Paired mutations in a 94-residue minibinder against 4-hydroxyphenylpyruvate dioxygenase

The target is 4-hydroxyphenylpyruvate dioxygenase from Pseudomonadota, and the binder is a minibinder of 94 residues. Every structure and every binding outcome below is computed from modelled complexes of the two chains; none is measured.

Target sequence: MGAPQLIATCWTTAGDVRPDRPDNLGRFPLEQRIEAAARAGYAGNGFWLGDLIAWQERGLGYAALKQRLADAGQHLVELEFLIDWFAAGQRRAQSDAARAQLFRAADALGARHVKVMPPFLPDDPQDADLAAEFAELCEEAAGHGLMVGLEMLPFSSLPNLEAALGMVAAANAPNGGLLIDIWHVVRAGGVVADVAQVPGRFIIAAELCDAMMAMQDSITEDTMRHRKLCGEGEFDIPGFIRALGEAGYDGPYGVEILSDAFRQLPLAEAAQRSFDTSAAQFKR
Starting binder sequence: MSEEDEIRFEEFFRDLLEFIREHFDPDDRDDYDPDSPGAKLMRRIRDALLRVLRDSDSISEFRDLFDDEMWEEVIQYPFLYMLILMMISELLRA

Here is the predicted structure of the unmutated complex.
């Protein structure tokens, strides 16, 4: 395997904040988070839309943020996230507003991909109707040079790799596919080796973390509090990386350490330890 | 709604209420602005869950958990919204 390019996902440098709280803005200035990720060895950064809106509300434009990325040698940008892209009514109106903001950010920052969420509710679109909505989203995103990564989530309407792959393959968009998070693969009851069966053209992004095989809490608390730095849990992370390589994936890996203990680390230490422990997984 | 479905919805609503009380209850936290829009929303969610649990016979669909105004407000907090959707999805597919 060649040297990996790692992305510090937005939560890796956010500090002491839980994503699922109403006040979930990062605790450090974005320019400091970019610098810390760069010093640690990350090739890129993820940005949560809320933090980008807050950056602009400080009177700072995306041109300034792009300059900070360039000065730090950062060229990979991930954006998150879009939900309800398939919906109607007020859900769709809110989703379309977020989509427009993400696409403006993507244009300005040269974003590589955007993370999008699956449907959750039984009367949300399914099968061909869902695939048509995904294809339309991907076509719009292509106009901004943006790839679309659907994150497979075990407690969604696409609860495993087979279901999620079926939808993105049916949509058959050249810039659309899966964002594969090892945590969600394991919690869906999957074996990481099965990732090798996903055709590489449908793999947009991958995410690393560790955890114990046995959940420590409810699934929502487990994902928000009990993830671990790579190598500190029981996940077969080298096997996951090998399976992605066997599938033909050669893109970047996001690092997302949703851990109460990790949130307490100073910014520089959080960035360096998450990078070092994740990079070590590729030496196998 | 079958008796089994009604029991599962009650368990879901109790679990969601307990989760909110443990993690988001603005009345029990010193580090939380009780007058913030987020705190006001969490109190409305808590109070809605308490009403639903008292009036269990009125639960016909998970979408009836909140009125339209509350749903419009919840979707403005996309991670909280996604968390609620995940919990609903888990209940409905279990």
């Amino acid at each position: 395997m060649g040297a990996p390019q790692l992305i510090a996902t937005c939560w890796t440098t956010a500090g002491d904040v839980r994503p699922d709280r109403p006040d979930n803005l990062g605790r450090f200035p974005l320019e400091q988070r970019i610098e810390a990720a760069a010093r640690a060895g990350y090739a890129g950064n993820g940005f949560w839309l809320g933090d980008l809106i807050a950056w602009q509300e400080r009177g700072l434009g995306y041109a300034a943020l792009k300059q900070r990325l360039a000065d730090a040698g950062q060229h990979l940008v991930e954006l998150e996230f879009l939900i309800d892209w398939f919906a109607a009514g007020q859900r769709r109106a809110q989703s379309d507003a977020a989509r427009a903001q993400l696409f403006r950010a993507a244009d300005a920052l040269g974003a590589r991909h955007v993370k999008v969420m699956p449907p959750f509710l039984p009367d949300d679109p399914q099968d061909a109707d869902l695939a048509a909505e995904f294809a339309e989203l991907c076509e719009e995103a292509a106009g901004h040079g943006l790839m679309v990564g659907l994150e497979m989530l075990p407690f969604s309407s696409l609860p495993n790799l087979e279901a999620a792959l079926g939808m993105v393959a049916a949509a058959n968009a050249p810039n659309g596919g899966l964002l594969i998070d090892i945590w969600h693969v394991v919690r869906a009851g999957g074996v990481v080796a099965d990732v090798a069966q996903v055709p590489g053209r449908f793999i947009i992004a991958a995410e690393l973390c560790d955890a114990m095989m046995a959940m420590q809490d409810s699934i929502t608390e487990d994902t928000m509090r009990h993830r671990k730095l790579c190598g500190e849990g029981e996940f077969d992370i080298p096997g996951f990386i090998r399976a992605l390589g066997e599938a033909g994936y050669d893109g970047p890996y996001g690092v997302e350490i949703l851990s109460d203990a990790f949130r307490q680390l100073p910014l520089a230490e959080a960035a360096q330890r998450s990078f070092d422990t994740s990079a070590a997984q590729f030496k196998r | 709604m079958s008796e089994e479905d009604e029991i599962r919805f009650e368990e879901f609503f109790r679990d969601l209420l307990e989760f909110i009380r443990e993690h988001f209850d603005p009345d029990d936290r010193d580090d939380y602005d009780p007058d913030s829009p987020g705190a006001k929303l969490m109190r409305r969610i808590r109070d809605a869950l308490l009403r639903v649990l008292r009036d269990s016979d009125s639960i016909s669909e998970f979408r009836d958990l909140f009125d339209d105004e509350m749903w419009e407000e919840v979707i403005q907090y996309p991670f909280l919204y996604m968390l609620i959707l995940m919990m609903i999805s888990e209940l409905l597919r279990a």

The first candidate carries R63W/P78W, and its modelled interaction with the target is weaker than that of the starting design, which stays the current lead. In the lead, binder Arg63 on helix 3 forms a salt bridge with target Asp123, although it also lies near the like-charged target Arg91. Binder Pro78, on helix 4, packs against target Trp48 and Phe81. Neither new tryptophan is placed reliably in the model, so its contacts cannot be read. Tryptophan carries no charge and cannot replace the salt bridge, which may account for part of the loss; the pair does not show which mutation matters more.

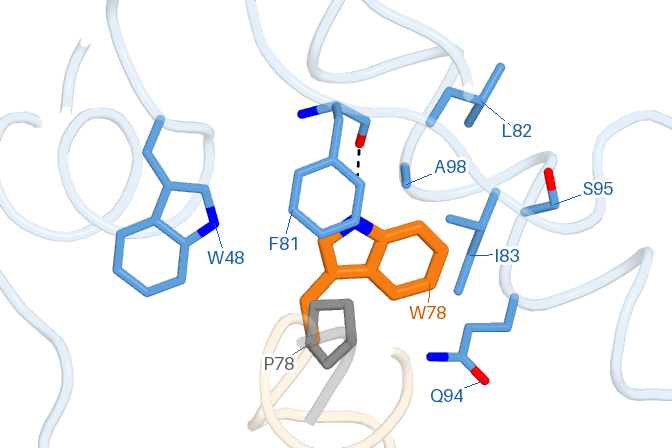
Close-up of P78W, with the old side chain in gray, the new one in orange and target residues, including Trp48 and Phe81, in blue. Only one of the repeated predictions is pictured each time, with dashes for its possible hydrogen bonds; the text goes by what most predictions agree on, which may be fewer bonds.

The next candidate combines W71Y/M86I. It ranks higher than the starting design, so both mutations are carried forward in a new current lead. Binder Trp71, on helix 3, has no steady contact with the target, whereas Tyr71 packs against target Gln90, Arg91 and Gln94. On helix 4, Met86 touches only target Phe120, while Ile86 reaches Phe120, Phe155 and Thr220. Binder Tyr32, itself unchanged, now also packs on target Arg21. The predicted gain plausibly reflects this wider contact, but the two mutations are not tested apart.

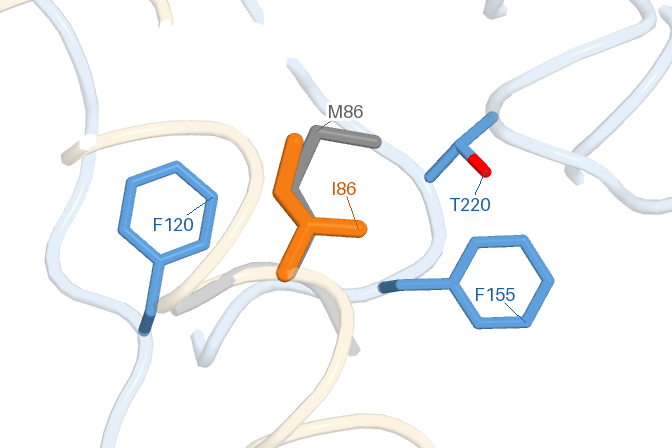
Close-up of M86I with target residues Phe120, Phe155 and Thr220.

With D31G/F79W, the modelled interface deteriorates, and the current lead is kept. Binder Asp31 sits in a loop, where its side chain forms salt bridges with target Arg18 and Arg21 and its backbone hydrogen-bonds to Arg21. Gly31 has no steady contact there. On helix 4, Trp79 keeps the same neighbours as Phe79: target Trp11, Pro19, Trp48 and Phe81. The likelier source of the loss is therefore position 31, since glycine has no charged side chain to offer the arginines, though a cost from the bulkier Trp79 cannot be excluded.

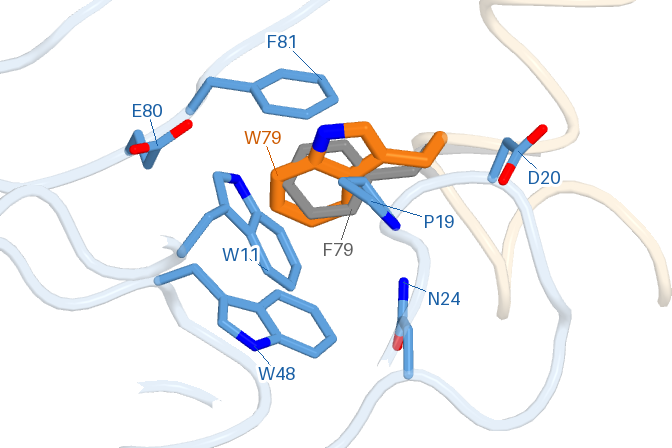
Close-up of F79W with target residues including Trp11, Pro19, Trp48 and Phe81.

Y32R/L92F is predicted to diminish binding relative to the current lead, which is retained. Binder Tyr32, in the loop, packs on target Arg21, and Leu92, near the end of helix 4, packs on target Pro122. Both replacements lose their contact. The disturbance extends to unchanged residues: Asp31 loses its salt bridge with Arg21, and Arg93 loses its hydrogen bond to the backbone of target Phe120. Arginine lacks the aromatic ring that tyrosine lays against Arg21, which may contribute, but the shares of the two mutations remain unknown.

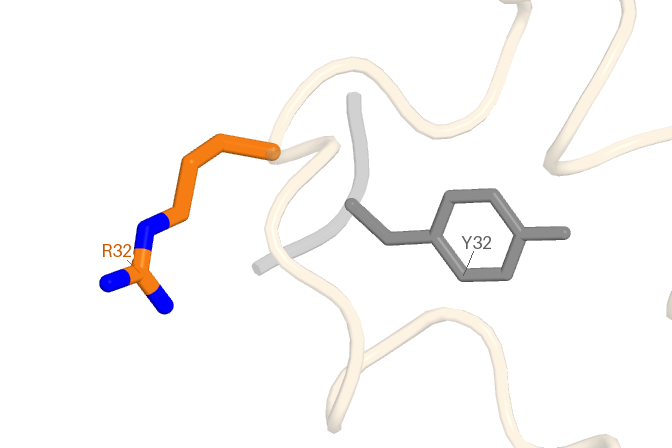
Close-up of Y32R, with the old binder laid onto the new pose and no target residue close enough to be drawn.

The candidate with Y81F/E90I ranks far lower than the current lead and is set aside. Both positions lie on helix 4. Tyr81 packs on target Ile83 and Asp84 and hydrogen-bonds to Asp84; Glu90 makes only slight contact with target Phe155 and Ile219. The model gives no dependable placement for either new side chain. Phenylalanine keeps the ring but has no hydroxyl, so it cannot make the hydrogen bond to Asp84, a plausible part of this large predicted loss.

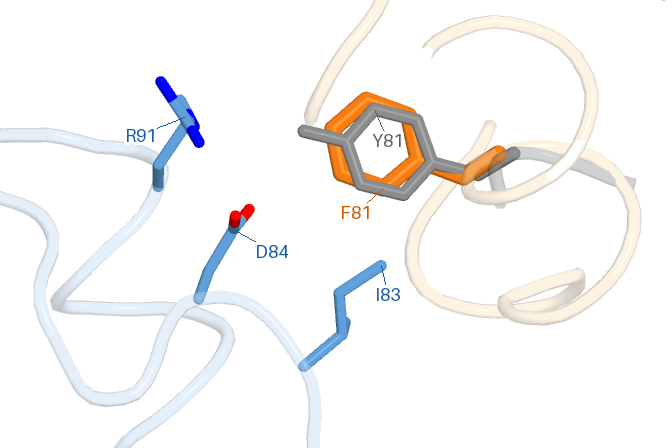
Close-up of Y81F with target residues Ile83, Asp84 and Arg91.

For L80F/R93W, the modelled interaction gets much weaker, and the current lead does not change. Leu80, on helix 4, only grazes target Asp20, while Phe80 packs on Asp20, Arg21 and Pro22. Further along the helix, Arg93 hydrogen-bonds to the backbone of target Phe120 and to Ser157. Trp93 keeps the first bond, loses the second and packs on Pro122 and Ser157 instead. More contact thus accompanies a much poorer prediction. The lost bond to Ser157 may matter, but the contacts do not explain a drop of this size.

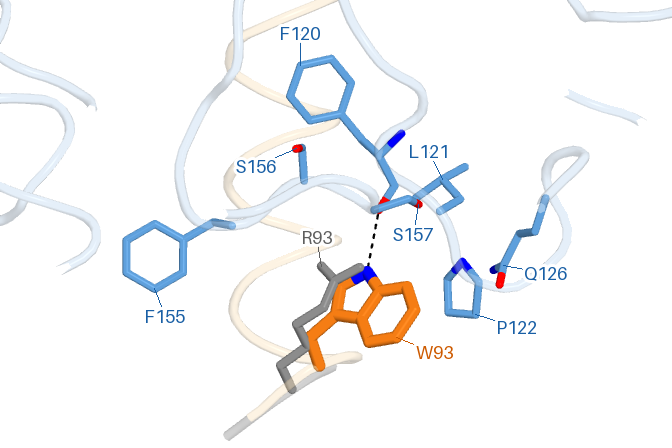
Close-up of R93W with target residues including Phe120, Pro122, Phe155 and Ser157.

D67S/L85N brings a large predicted loss, leaving the current lead in place. Binder Asp67, on helix 3, makes marginal contact with target Gln90, and Ser67 makes no steady contact. Leu85, on helix 4, packs against target Phe120 and Leu121; Asn85 keeps only Leu121, and the neighbouring Ser89 also stops packing on Phe120. A polar asparagine is probably a poor substitute for leucine beside these nonpolar residues, though the D67S change was made at the same time.

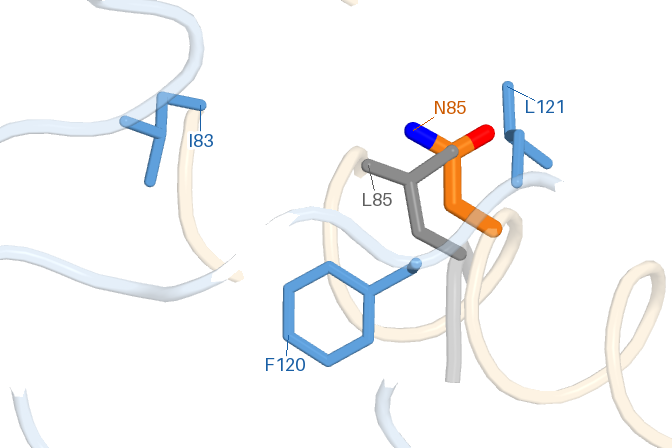
Close-up of L85N with target residues Ile83, Phe120 and Leu121.

Next comes E90V/R93V, whose modelled interface is far poorer than that of the current lead, so neither valine is adopted. Val90 packs on target Phe155, a firmer contact than Glu90 has. Val93, however, has no steady contact, and the hydrogen bonds from Arg93 to the Phe120 backbone and to Ser157 disappear. Elsewhere in the binder, Asp31 loses its salt bridge with target Arg21, Tyr32 its packing on the same residue, and Arg63 its salt bridge with Asp123. Valine has no polar group to replace those of Arg93, which may be one cause of the decline.

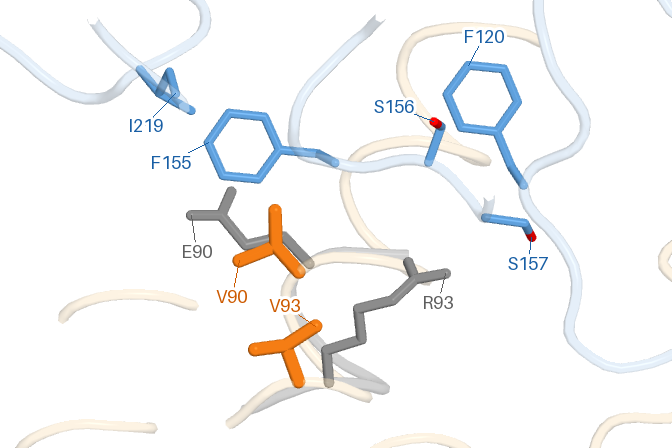
Close-up of R93V and E90V with target residues Phe120, Phe155, Ser156, Ser157 and Ile219.

F79L/R93Q is likewise modelled together, and it ranks far below the current lead, which stands. Leu79 still packs on target Trp11, Pro19 and Phe81 but no longer on Trp48. Gln93 has only a light touch on Phe155 in place of both hydrogen bonds made by Arg93, and the salt bridge between binder Asp31 and target Arg21 is lost as well. Glutamine is polar but shorter than arginine and uncharged, so it may not recover the same links. How much of the loss belongs to Leu79 is unclear.

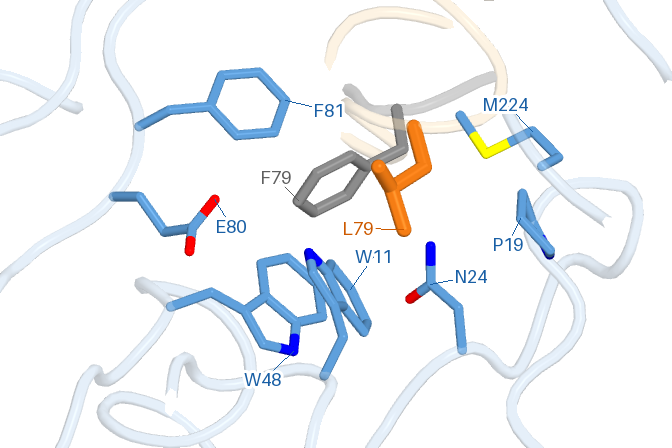
Close-up of F79L with target residues including Trp11, Pro19, Trp48 and Phe81.

A candidate bearing R29D/I75M shows a predicted loss, and the current lead is not replaced. Loop residue Arg29 forms a salt bridge with target Glu221 despite the nearby positive charges of Arg18, Arg21 and Arg225. Asp29 has no steady contact. Met75, on helix 3, packs on target Gln94 just as Ile75 does. Three contacts made by unchanged residues also vanish: Asp31 and Tyr32 with Arg21, and Arg93 with the Phe120 backbone. Aspartate has the same charge as Glu221 and cannot restore the salt bridge, a likely contributor.

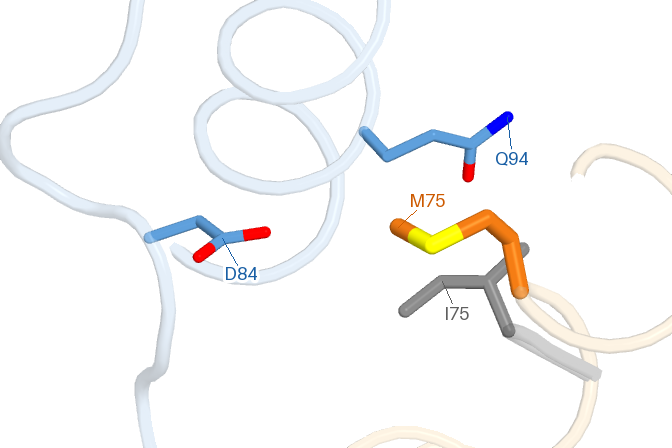
Close-up of I75M with target residues Asp84 and Gln94.

F19D/Y71E leaves the predicted binding about level with the current lead, and neither mutation is carried forward. Residue 19, on helix 1, has no steady target contact as either phenylalanine or aspartate. Tyr71 packs on target Gln90, Arg91 and Gln94, whereas Glu71 retains only Gln90. Tyr32 also loses its packing on Arg21, and binder Arg63 comes close to the like-charged target Arg91. These losses would suggest a poorer result, and the contacts do not show what offsets them.

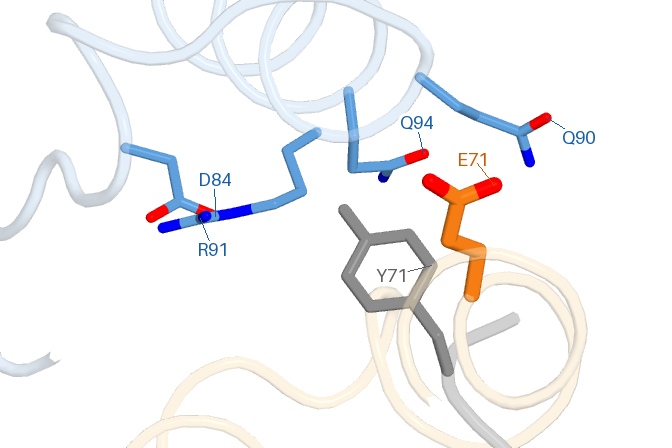
Close-up of Y71E with target residues Asp84, Gln90, Arg91 and Gln94.

When P78V/L83V is introduced, the candidate ranks far lower than the current lead, which is kept. In the lead, both residues lie on helix 4, Pro78 packing on target Phe81 and Leu83 on Thr220. Neither valine has a trustworthy position in the model. Valine is nonpolar, like the residues it replaces, so polarity does not account for the loss. Its smaller size than leucine could reduce contact at position 83, but this remains a tentative reading.

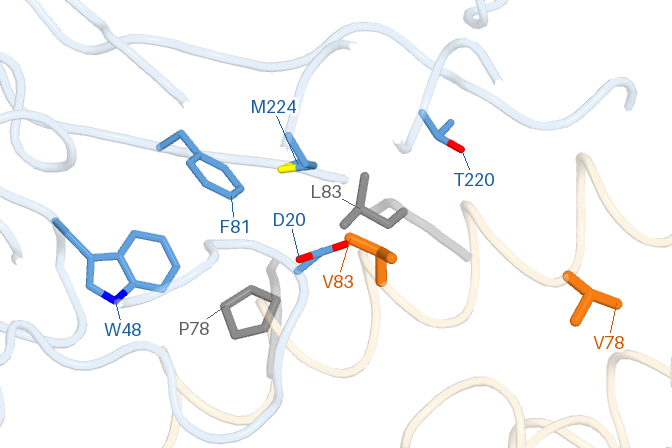
Close-up of L83V and P78V with target residues including Trp48, Phe81 and Thr220.

The combination Y32D/R63K is predicted to weaken binding, and the current lead carries on unchanged. Lys63 preserves the salt bridge with target Asp123, but Asp32 has no steady contact where Tyr32 packs on Arg21. Binder His23 gains a hydrogen bond to target Thr220 and Arg29 packs on Arg21, while Glu22 comes near the like-charged Asp217. Against this, Asp31 loses its salt bridge with Arg21 and Arg93 its bond to the Phe120 backbone. The missing aromatic ring at position 32 offers a possible reason.

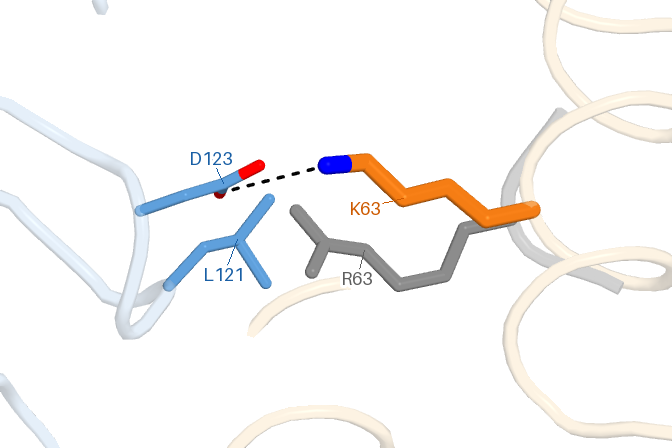
Close-up of R63K with target residues Leu121 and Asp123.

In the candidate carrying R29Q/S89Y, the modelled interaction is much weaker than in the current lead, so both changes are dropped. Arg29 holds its salt bridge with target Glu221, and the side chain of Ser89, on helix 4, hydrogen-bonds to the backbone of Phe120 and Phe155 while packing on Phe120. Neither replacement is confidently placed. Glutamine is neutral and cannot keep the salt bridge, which may contribute; the effect of the much larger tyrosine cannot be separated from it.

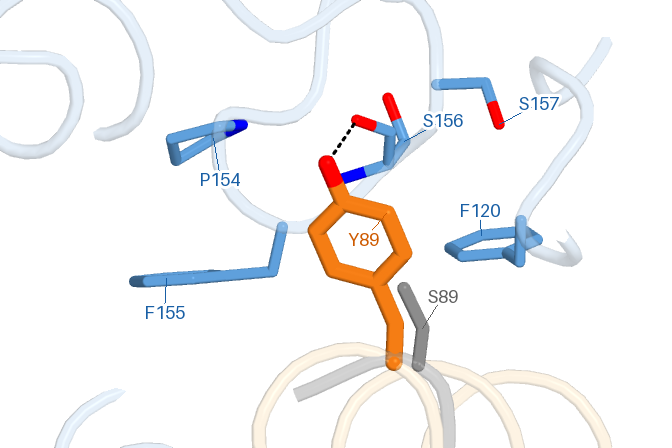
Close-up of S89Y with target residues including Phe120, Phe155 and Ser157.

E72A/S89G is predicted to boost binding over the current lead, and both mutations are carried forward. Glu72, on helix 3, hydrogen-bonds to target Gln90, while Ala72 has no steady contact. Gly89 gives up the hydrogen bonds of Ser89 and only brushes Phe120, Leu121 and Pro122. One contact appears: the backbone of binder Asp67 now hydrogen-bonds to Gln90. That bond may help, but the listed contacts do not explain why the losses are outweighed.

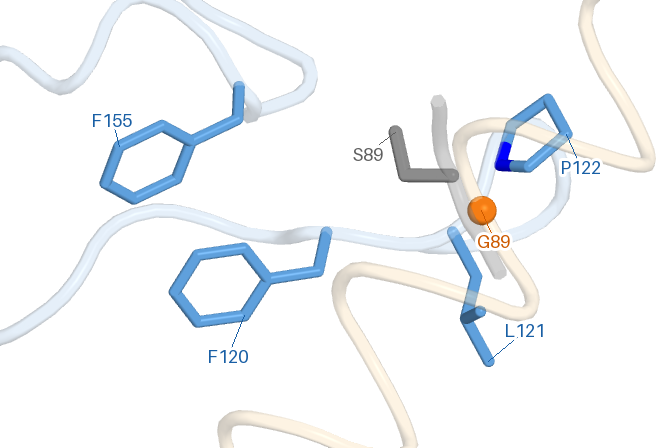
Close-up of S89G with target residues Phe120, Leu121, Pro122 and Phe155.

This last candidate is the overall best. It carries W71Y, M86I, E72A and S89G, and it ranks far higher than the starting design in the predictions.

Final binder sequence: MSEEDEIRFEEFFRDLLEFIREHFDPDDRDDYDPDSPGAKLMRRIRDALLRVLRDSDSISEFRDLFDDEMYAEVIQYPFLYMLILIMIGELLRA

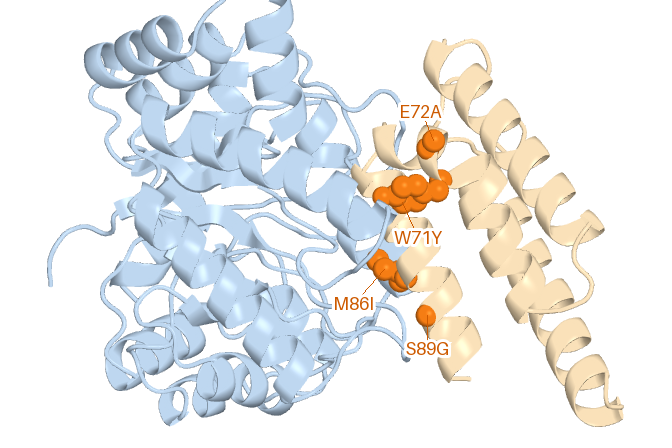
The whole final complex, with the target in pale blue, the binder in pale orange and the side chains that differ from the start as orange spheres.

Taken together, the predictions favor a binder with a largely nonpolar helix 4 and charged or polar residues around it. Phe79 sits among target Trp11, Pro19, Trp48 and Phe81; neither tryptophan nor leucine improves the result, though each is tested with a second mutation. Leucine suits position 85, beside Phe120 and Leu121, better than asparagine appears to, and isoleucine at 86 belongs to a favorable pair. Tyr81 offers both a ring and a hydroxyl near Asp84. Proline at 78 is favored over tryptophan or valine, again only in paired tests.

Among the charged positions, Asp31 faces target Arg18 and Arg21, Arg29 faces Glu221, and Arg63 faces Asp123. The predictions favor keeping these opposite-charge pairings, although lysine at 63 also preserves its salt bridge. Arg93 links to the Phe120 backbone and Ser157, and every candidate that replaces it ranks far lower, always with another mutation present. An aromatic residue at 32 is favored beside Arg21 over arginine or aspartate. Position 71 is more tolerant: tyrosine makes the broader contact, but glutamate appears in a pair that ranks about level. Small residues at 72 and 89 accompany a gain even as hydrogen bonds disappear, so a longer list of contacts is not by itself a reliable guide. The main things to avoid are losing charge at 29 or 31, removing arginine at 93 and placing a polar side chain at 85.